# Reshaping an antibody Fv against a MerR family regulator

The target was a bacterial MerR family transcriptional regulator: MPQQYYSVDQVAELLDLHVRTVRGYVRDGRLKATRIGKQYRIAREDLEAFTGRPAPSSSPSAGPERRQAEASVIVRIDAIGPEATMRLTNTVMAAIAHGQDGGERLRVETVYDEERAVLKVIILGGLDSTAELLKIVNALIEQPE

The starting Fv, numbered sequentially along each chain (H: heavy, L: light, target residues unprefixed), was: VH: EVQLVESGGGLVQPGKSLKLSCEASGFTFSKTGMHWVRQAPGRGLESVAYISYNGKSTKYADAVKGRFTVSRDNAKNLLFLQMNILKSEDTAMYYCARDDNAKEYWGQGTMVTVSS VL: DIQMTQSPSSLPASLGDRVTINCQASQDVYYVLNWYQQKPGKAPKLLIYYVRRLADGVPSRFSGSGSGRDSSFTISSLESEDIGSYYCQQGLRYLYTFGPGTKLEIK

Here is the predicted structure of the unmutated complex.
């Protein structure tokens, strides 16, 4: 039976993020949540909207069924400073803007831990778009800070 | 308001040395990579040197490797280019540029002329 | 190094013309391609970054397009203040490299 509601801790585990980061998403309104008592509850559909996937209740289309694939990727980059992080983040966001003409969504979030010098890039969407973005990320990290 | 002010250019004989300075303001210099770019009279733009925000990484054009050294003083918001063993081919306007997410913001330049 | 070429090297045009300048990189630059304008006696000025984004204060008659190795820059209707030299630049890898430039002239 699929889980209908998630805690902040469960979302953090699913996305491989610190709980503080997921709380930040909730606070900023990027991740919808309902407060029940002392804890937030994240509906499955709201988590799926945050990850860039359509609601799971969609019916098959009237046409021939087509094979579809989606990717969920977390890229961890160690030993990256603030200059390289800002450059990578802004370049990735610009590349996404170029690719968003056809109605498919590619959701990208970045989380930078300055104290540890670790950047995480969260990429959610179609295989071709995700693969292209991974190539861009790799090209950007191959140069010095 | 972002400002980059180059200085230290002038007329110098071949084989001599010159040190260029660039004073930066209006942005967080210590988190910003910096470039030197030159333009010979009537010619196009050529990147000369890059230095990372903390000074730990540098890159140089082949034509200046071993002769030029880029450095920075983050406490004073200063960028430097030490140019040794100058050649007539080094005659150019030298621009200081800040790296703004893979694009450059430029100063007004300082002219270096290498001539007997 | 990523080598950049540019065509044409010189472009005479009349006021009101549509002007297009082409740029080619020796390898994929992954949208990290910029265009600079240099008016005579002035420092270069950023016009377009990441292929098609206009820098602040740049008129909408300027545009860019392209992908992979190939990019173009267009002025939809040439104005007298557009005279100068135009340079493409890759910003993917240090050192950044420029095209050789296109000199735009009124004929």
């Amino acid at each position: 039976m699929p889980q209908q509601y998630y805690s902040v801790d469960q979302v953090a585990e699913l996305l491989d993020l610190h709980v503080r980061t997921v709380r930040g998403y909730v606070r900023d309104g990027r991740l919808k949540a309902t407060r029940i008592g002392k804890q937030y509850r994240i509906a499955r559909e709201d988590l799926e909207a945050f990850t860039g996937r359509p609601a799971p209740s969609s019916s098959p289309s009237a046409g021939p069924e087509r094979r579809q694939a989606e990717a969920s990727v977390i890229v961890r980059i160690d030993a990256i400073g603030p200059e390289a992080t800002m450059r990578l983040t802004n370049t990735v966001m610009a590349a996404i803007a170029h690719g968003q003409d056809g109605g498919e969504r590619l959701r990208v979030e970045t989380v930078y831990d300055e104290e540890r010098a670790v950047l995480k890039v969260i990429i959610l969407g179609g295989l071709d778009s995700t693969a292209e973005l991974l190539k861009i990320v790799n090209a950007l990290i191959e140069q010095p800070e | 308001e972002v400002q980059l002010v180059e200085s230290g250019g002038g007329l110098v004989q071949p084989g001599k040395s010159l040190k260029l300075s660039c004073e930066a303001s209006g942005f967080t210099f210590s988190k910003t990579g910096m470039h030197w770019v030159r333009q010979a009279p009537g010619r196009g733009l050529e990147s000369v040197a890059y230095i990372s925000y903390n000074g730990k990484s540098t890159k140089y054009a082949d034509a200046v490797k071993g002769r030029f050294t880029v450095s920075r003083d983050n406490a004073k918001n200063l960028l430097f280019l030490q140019m040794n063993i100058l050649k007539s081919e080094d005659t150019a306007m030298y621009y200081c540029a800040r790296d703004d997410n893979a694009k450059e913001y430029w100063g007004q330049g300082t002219m270096v002329t290498v001539s007997s | 190094d990523i080598q950049m070429t540019q065509s044409p090297s010189s472009l005479p045009a009349s006021l009101g013309d549509r002007v297009t300048i082409n740029c080619q990189a020796s390898q994929d630059v992954y949208y990290v391609l910029n265009w600079y304008q240099q008016k005579p006696g002035k420092a270069p000025k950023l016009l377009i970054y990441y292929v098609r984004r206009l820098a602040d204060g740049v008129p909408s008659r300027f545009s860019g397009s392209g992908s992979g190795r190939d990019s173009s820059f267009t002025i939809s209707s040439l104005e007298s203040e557009d005279i100068g030299s135009y340079y493409c630049q890759q910003g993917l890898r240090y050192l950044y490299t420029f095209g050789p430039g296109t000199k735009l002239e009124i004929k």

All structures and mutation outcomes here were computed, not measured.

## The target's C-terminal end and neighboring helices

The first design, H:S57W, enlarged a CDR-H2 serine that only grazed Pro144 and Glu145. The prediction was that binding stayed about the same, so the starting Fv remained the parent sequence. The tryptophan merely brushed Pro144, suggesting that its bulk found little surface to cover.

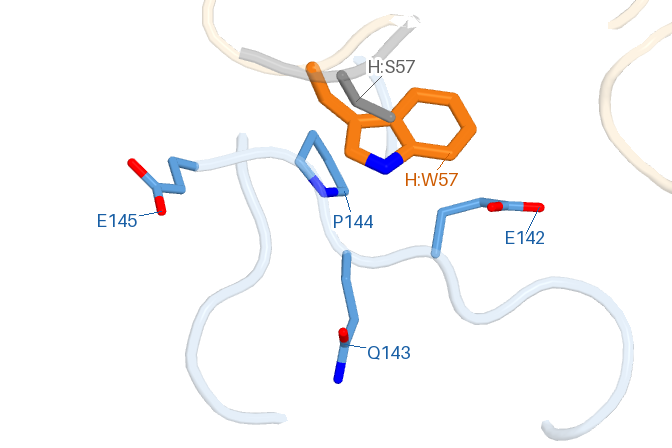
H:S57W near Pro144 and Glu145, with the old side chain gray, the new one orange and target residues blue. Dashes in these pictures mark polar contacts in a single prediction; the text goes by what most predictions agree on, which may be fewer bonds.

L:R53I + L:R93S replaced two arginines, the first resting on Ala94 and the second salt-bridged to Glu142. This design was predicted to associate more readily and became the parent sequence. L:Ile53 kept the Ala94 contact, L:Ser93 made a backbone hydrogen bond to Arg87, and H:Lys59 reached Glu145. Isoleucine may suit the nonpolar alanine better, but neither mutation was tested alone.

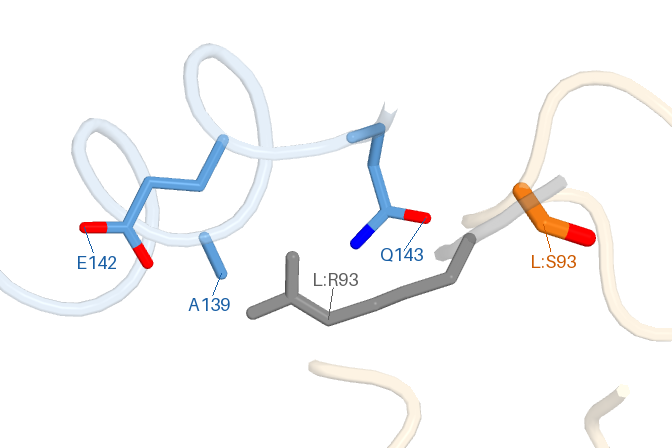
L:R93S beside Ala139, Glu142 and Gln143.

L:Y50K + L:Y94F changed two tyrosines. L:Tyr50 lay across Asn90, Thr91 and Ala94, hydrogen-bonding to Thr91, while L:Tyr94 touched Arg87 and the target's tail, bonding to Glu145. Relative to the parent sequence, modelled binding deteriorated sharply. Both replacements kept their neighbors but lost those hydrogen bonds. Placing a charged lysine against a partly nonpolar helix face may have added to the cost.

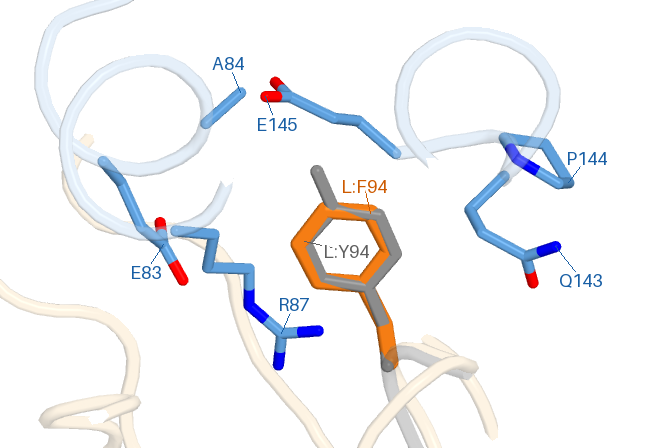
L:Y94F among Arg87, Gln143, Pro144 and Glu145.

## CDR-L1 and CDR-L3

L:Y31G + L:V32T + L:L92V altered a tyrosine touching His98 and Ile136, a valine on Thr91, and a leucine against Leu140 and Gln143. Per the model, this probably lowered affinity. L:Thr32 still met Thr91, but L:Gly31 made no lasting contact, and L:Val92 lost both Leu140 and a backbone bond to Arg87. The smaller side chains plausibly left hydrophobic surface uncovered.

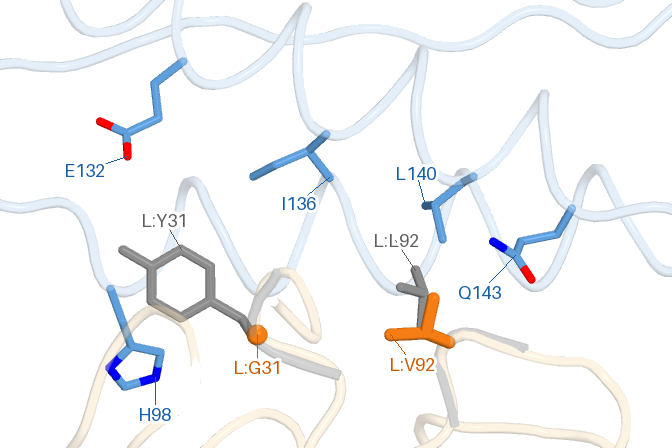
L:L92V + L:Y31G with His98, Ile136, Leu140 and Gln143.

L:Y31E + L:S93N replaced the same tyrosine and the serine whose backbone bonded to Arg87. Applied to the parent sequence, the pair was computed to disfavor binding. L:Asn93 hydrogen-bonded to Gln143, but L:Glu31 found no stable partner. A carboxylate is probably a poor substitute for a ring beside Ile136 and the acidic Glu132.

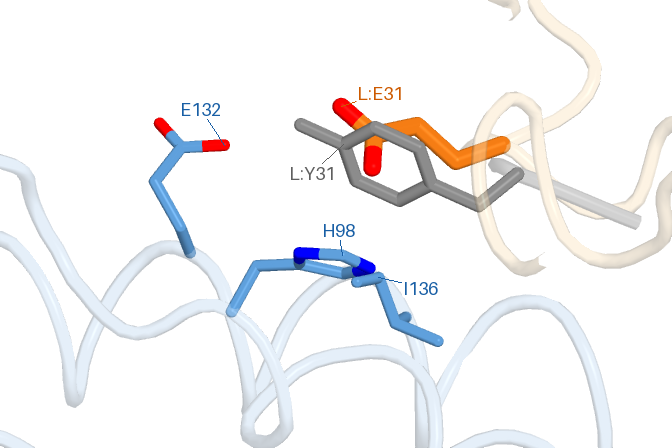
L:Y31E near His98, Glu132 and Ile136.

## The heavy chain around Glu83

H:Y53H + H:S57Y + H:D99L changed a tyrosine covering Gly81 through Glu83, a serine bonded to the Glu145 backbone, and an aspartate salt-bridged to Arg87 near Glu83. Against the parent sequence, the design likely lost on predicted binding. H:His53 now met Glu145, H:Tyr57 met Pro144, and H:Leu99 had no consistent contact. Giving up the Pro82 patch may explain the decline, though the mutations' effects could not be separated.

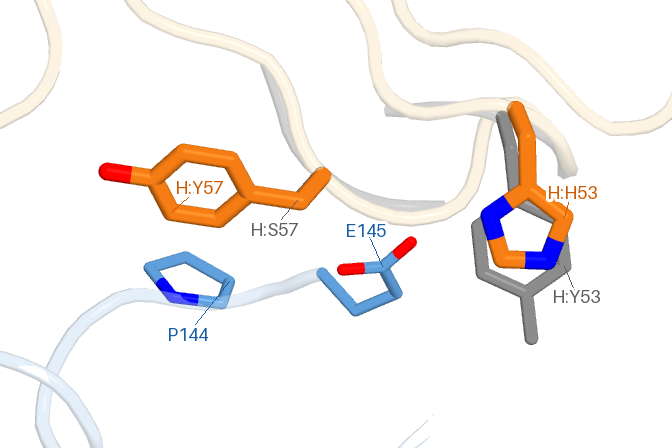
H:Y53H + H:S57Y near Pro144 and Glu145, with the old binder overlaid on the new pose.

H:G33S added a side chain to a CDR-H1 glycine whose backbone bonded to Glu83. Binding was expected to weaken greatly. The serine also bonded to Glu83, but H:Tyr53 lost its backbone bond there and H:Lys31 left Pro82. Even a small side chain may crowd these loops.

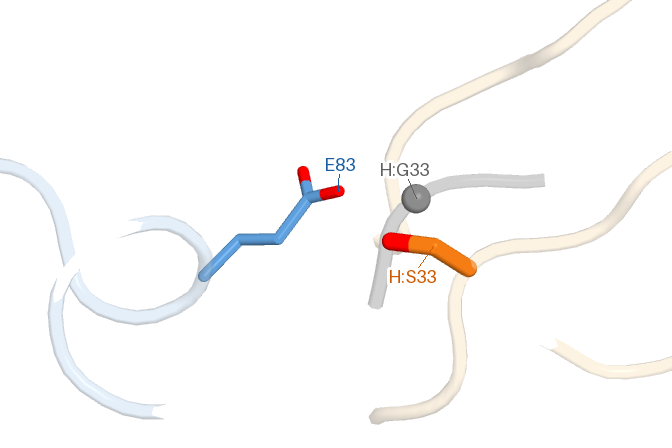
H:G33S beside Glu83.

## CDR-L2 and the helix around Ala94

L:Y50F removed the hydroxyl from the tyrosine that bonded to Thr91 and touched Asn90 and Ala94. The modelled variant associated more readily and became the parent sequence. Its ring lay along Thr91, Ala94, Ala95 and His98, and L:Tyr49 joined it on Ala94. This alanine-rich surface apparently rewarded nonpolar coverage more than the hydrogen bond.

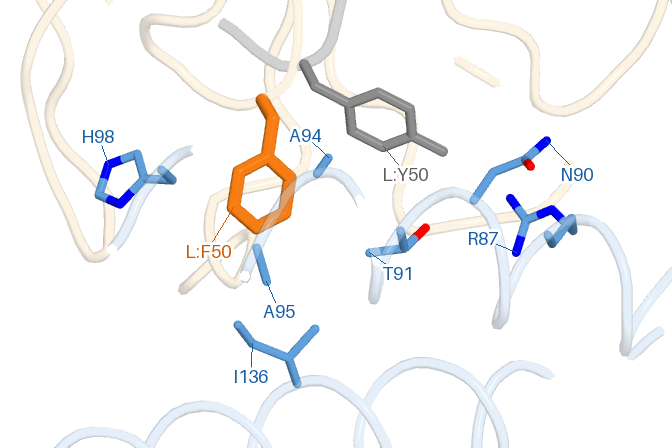
L:Y50F against Thr91, Ala94, Ala95 and His98.

L:F50T exchanged that helix-spanning ring for a small polar side chain. Predicted binding deteriorated relative to the parent sequence. Threonine touched Ala94 and made a backbone bond to His98, but seemed too short to cover the rest of the patch.

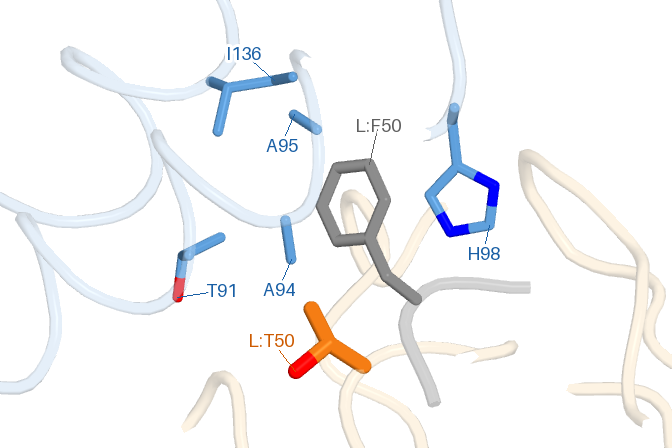
L:F50T with Thr91, Ala94, Ala95 and His98.

## CDR-H2 and the target's acidic residues

H:S57D put an acid in place of the serine bonded to the Glu145 backbone. According to the model, it probably did not alter affinity, and it was not kept. The aspartate stayed against Glu145 despite their like charges, suggesting a tolerant position.

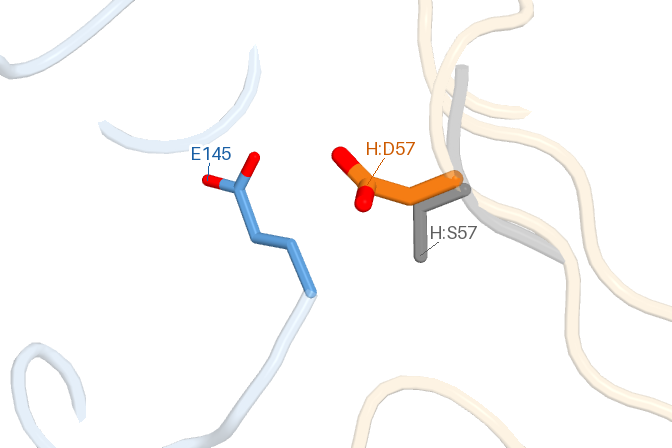
H:S57D next to Glu145.

H:S57D + H:D99F + L:R52S repeated that mutation, also replacing the aspartate near Glu83 and Arg87 and an arginine that engaged His98 and Asp101. The combination favored binding in the prediction and became the parent sequence. H:Asp57 touched Glu145, H:Phe99 had no settled contact, and L:Ser52 bonded to His98, while L:Tyr96 regained a bond to Arg87. Removing a negative charge near Glu83 might have helped, but H:D99L had done so too in a poorer design, so the cause remained uncertain.

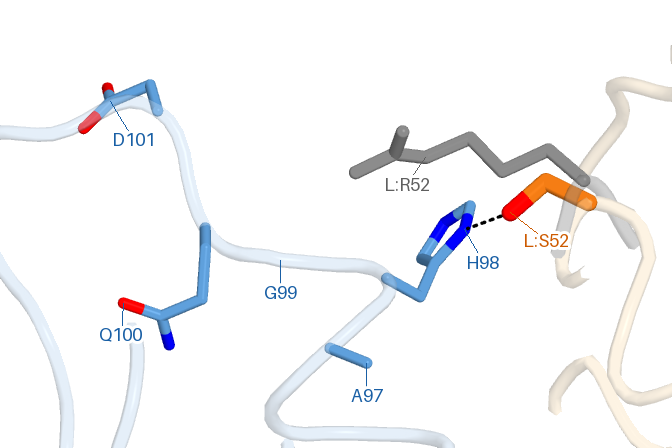
L:R52S near Ala97, His98 and Asp101.

H:Y50R replaced a tyrosine that touched and hydrogen-bonded to Glu83. It likely beat the parent sequence on computed binding and was carried forward. The arginine formed salt bridges with Glu83 and Glu145 and bonded to the latter's backbone. A long, positive side chain appeared well matched to the gap between two acids.

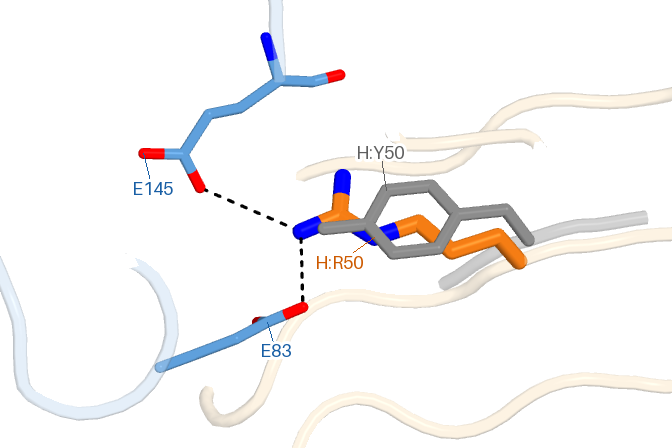
H:Y50R with Glu83 and Glu145.

## Aromatic contacts and CDR-H3

H:Y53N + H:D100S changed the tyrosine over Gly81 through Glu83 and an aspartate that touched Met86 and bonded to Asn90. Binding was predicted to weaken greatly. The Fv shifted, bringing H:Asn53 to Glu145 and H:Ser100 to Glu83, and H:Arg50 lost its Glu83 salt bridge. One or both original residues probably helped set the binder's position.

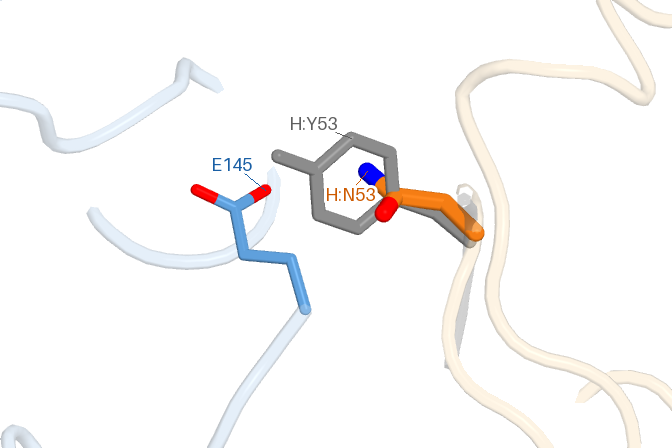
H:Y53N near Glu145, with the old binder overlaid on the new pose.

H:D57Y + L:F50L replaced the aspartate against Glu145 and the ring spanning Thr91 to His98. In the model, this design associated far less readily than the parent sequence. H:Tyr57 kept the Glu145 contact, though H:Arg50 lost its bond to that residue's backbone. L:Leu50 reached only Thr91 and Ala94, suggesting that hydrophobicity without a broad ring was insufficient, although either mutation could have contributed.

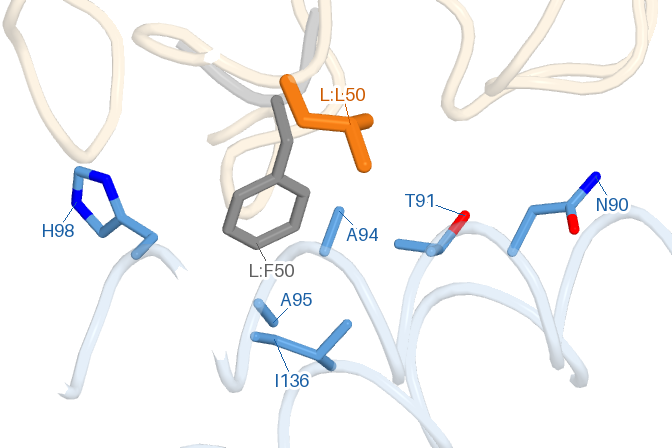
L:F50L beside Thr91, Ala94, Ala95 and His98.

H:D100S + L:F50H + L:Y94E altered the aspartate bonded to Asn90, the same ring, and the tyrosine against Arg87, Gln143 and Glu145. Predicted binding deteriorated steeply relative to the parent sequence. The Fv could not be placed reliably, so no contacts could explain the result.

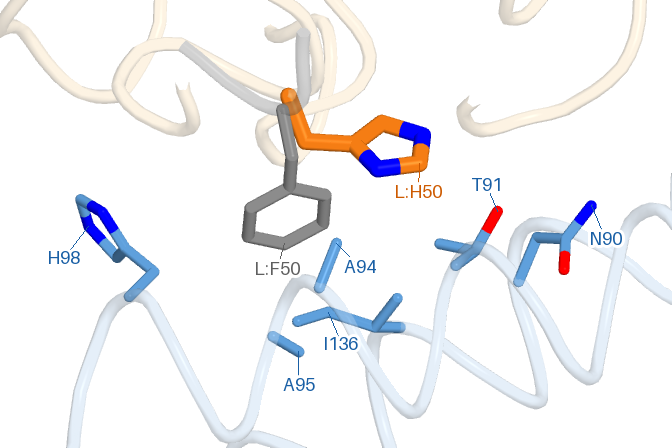
L:F50H near Thr91, Ala94 and His98, with the variant overlaid on the parent sequence's pose.

## The whole interface

The best design carried H:Y50R + H:S57D + H:D99F + L:Y50F + L:R52S + L:R53I + L:R93S and was predicted to bind far better than the start, with a confidently modelled interface.

Its sequence was: VH: EVQLVESGGGLVQPGKSLKLSCEASGFTFSKTGMHWVRQAPGRGLESVARISYNGKDTKYADAVKGRFTVSRDNAKNLLFLQMNILKSEDTAMYYCARFDNAKEYWGQGTMVTVSS VL: DIQMTQSPSSLPASLGDRVTINCQASQDVYYVLNWYQQKPGKAPKLLIYFVSILADGVPSRFSGSGSGRDSSFTISSLESEDIGSYYCQQGLSYLYTFGPGTKLEIK

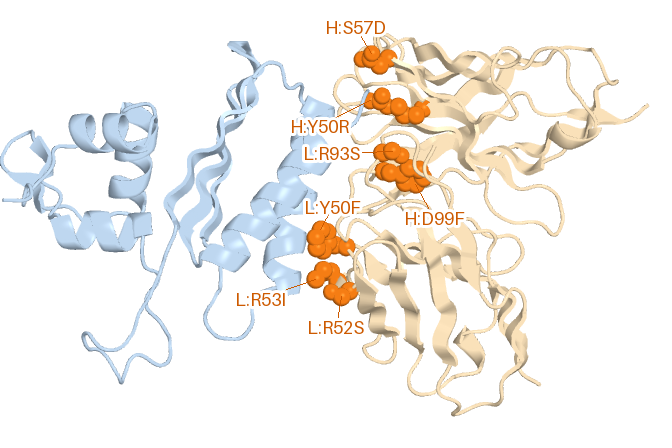
The final complex, with the target pale blue, the binder pale orange and the mutated side chains as orange spheres.

The predictions favored a nonpolar aromatic ring, L:Phe50, on the helix face from Thr91 to His98, and a long positive side chain, H:Arg50, between Glu83 and Glu145. They also favored keeping H:Gly33 free of a side chain. Single mutations supported all three preferences.

Less directly, combined mutations argued for keeping the rings of H:Tyr53 over Pro82, L:Tyr31 near Glu132 and L:Tyr94 against Arg87, along with hydrogen-bonding H:Asp100 at Asn90 and hydrophobic L:Leu92 on Leu140. H:Ser57 could become tryptophan or aspartate with little effect. Designs that shrank the contact rings or traded them for charges generally fared worse in the predictions, except at H:Arg50, where the new charge met two oppositely charged partners.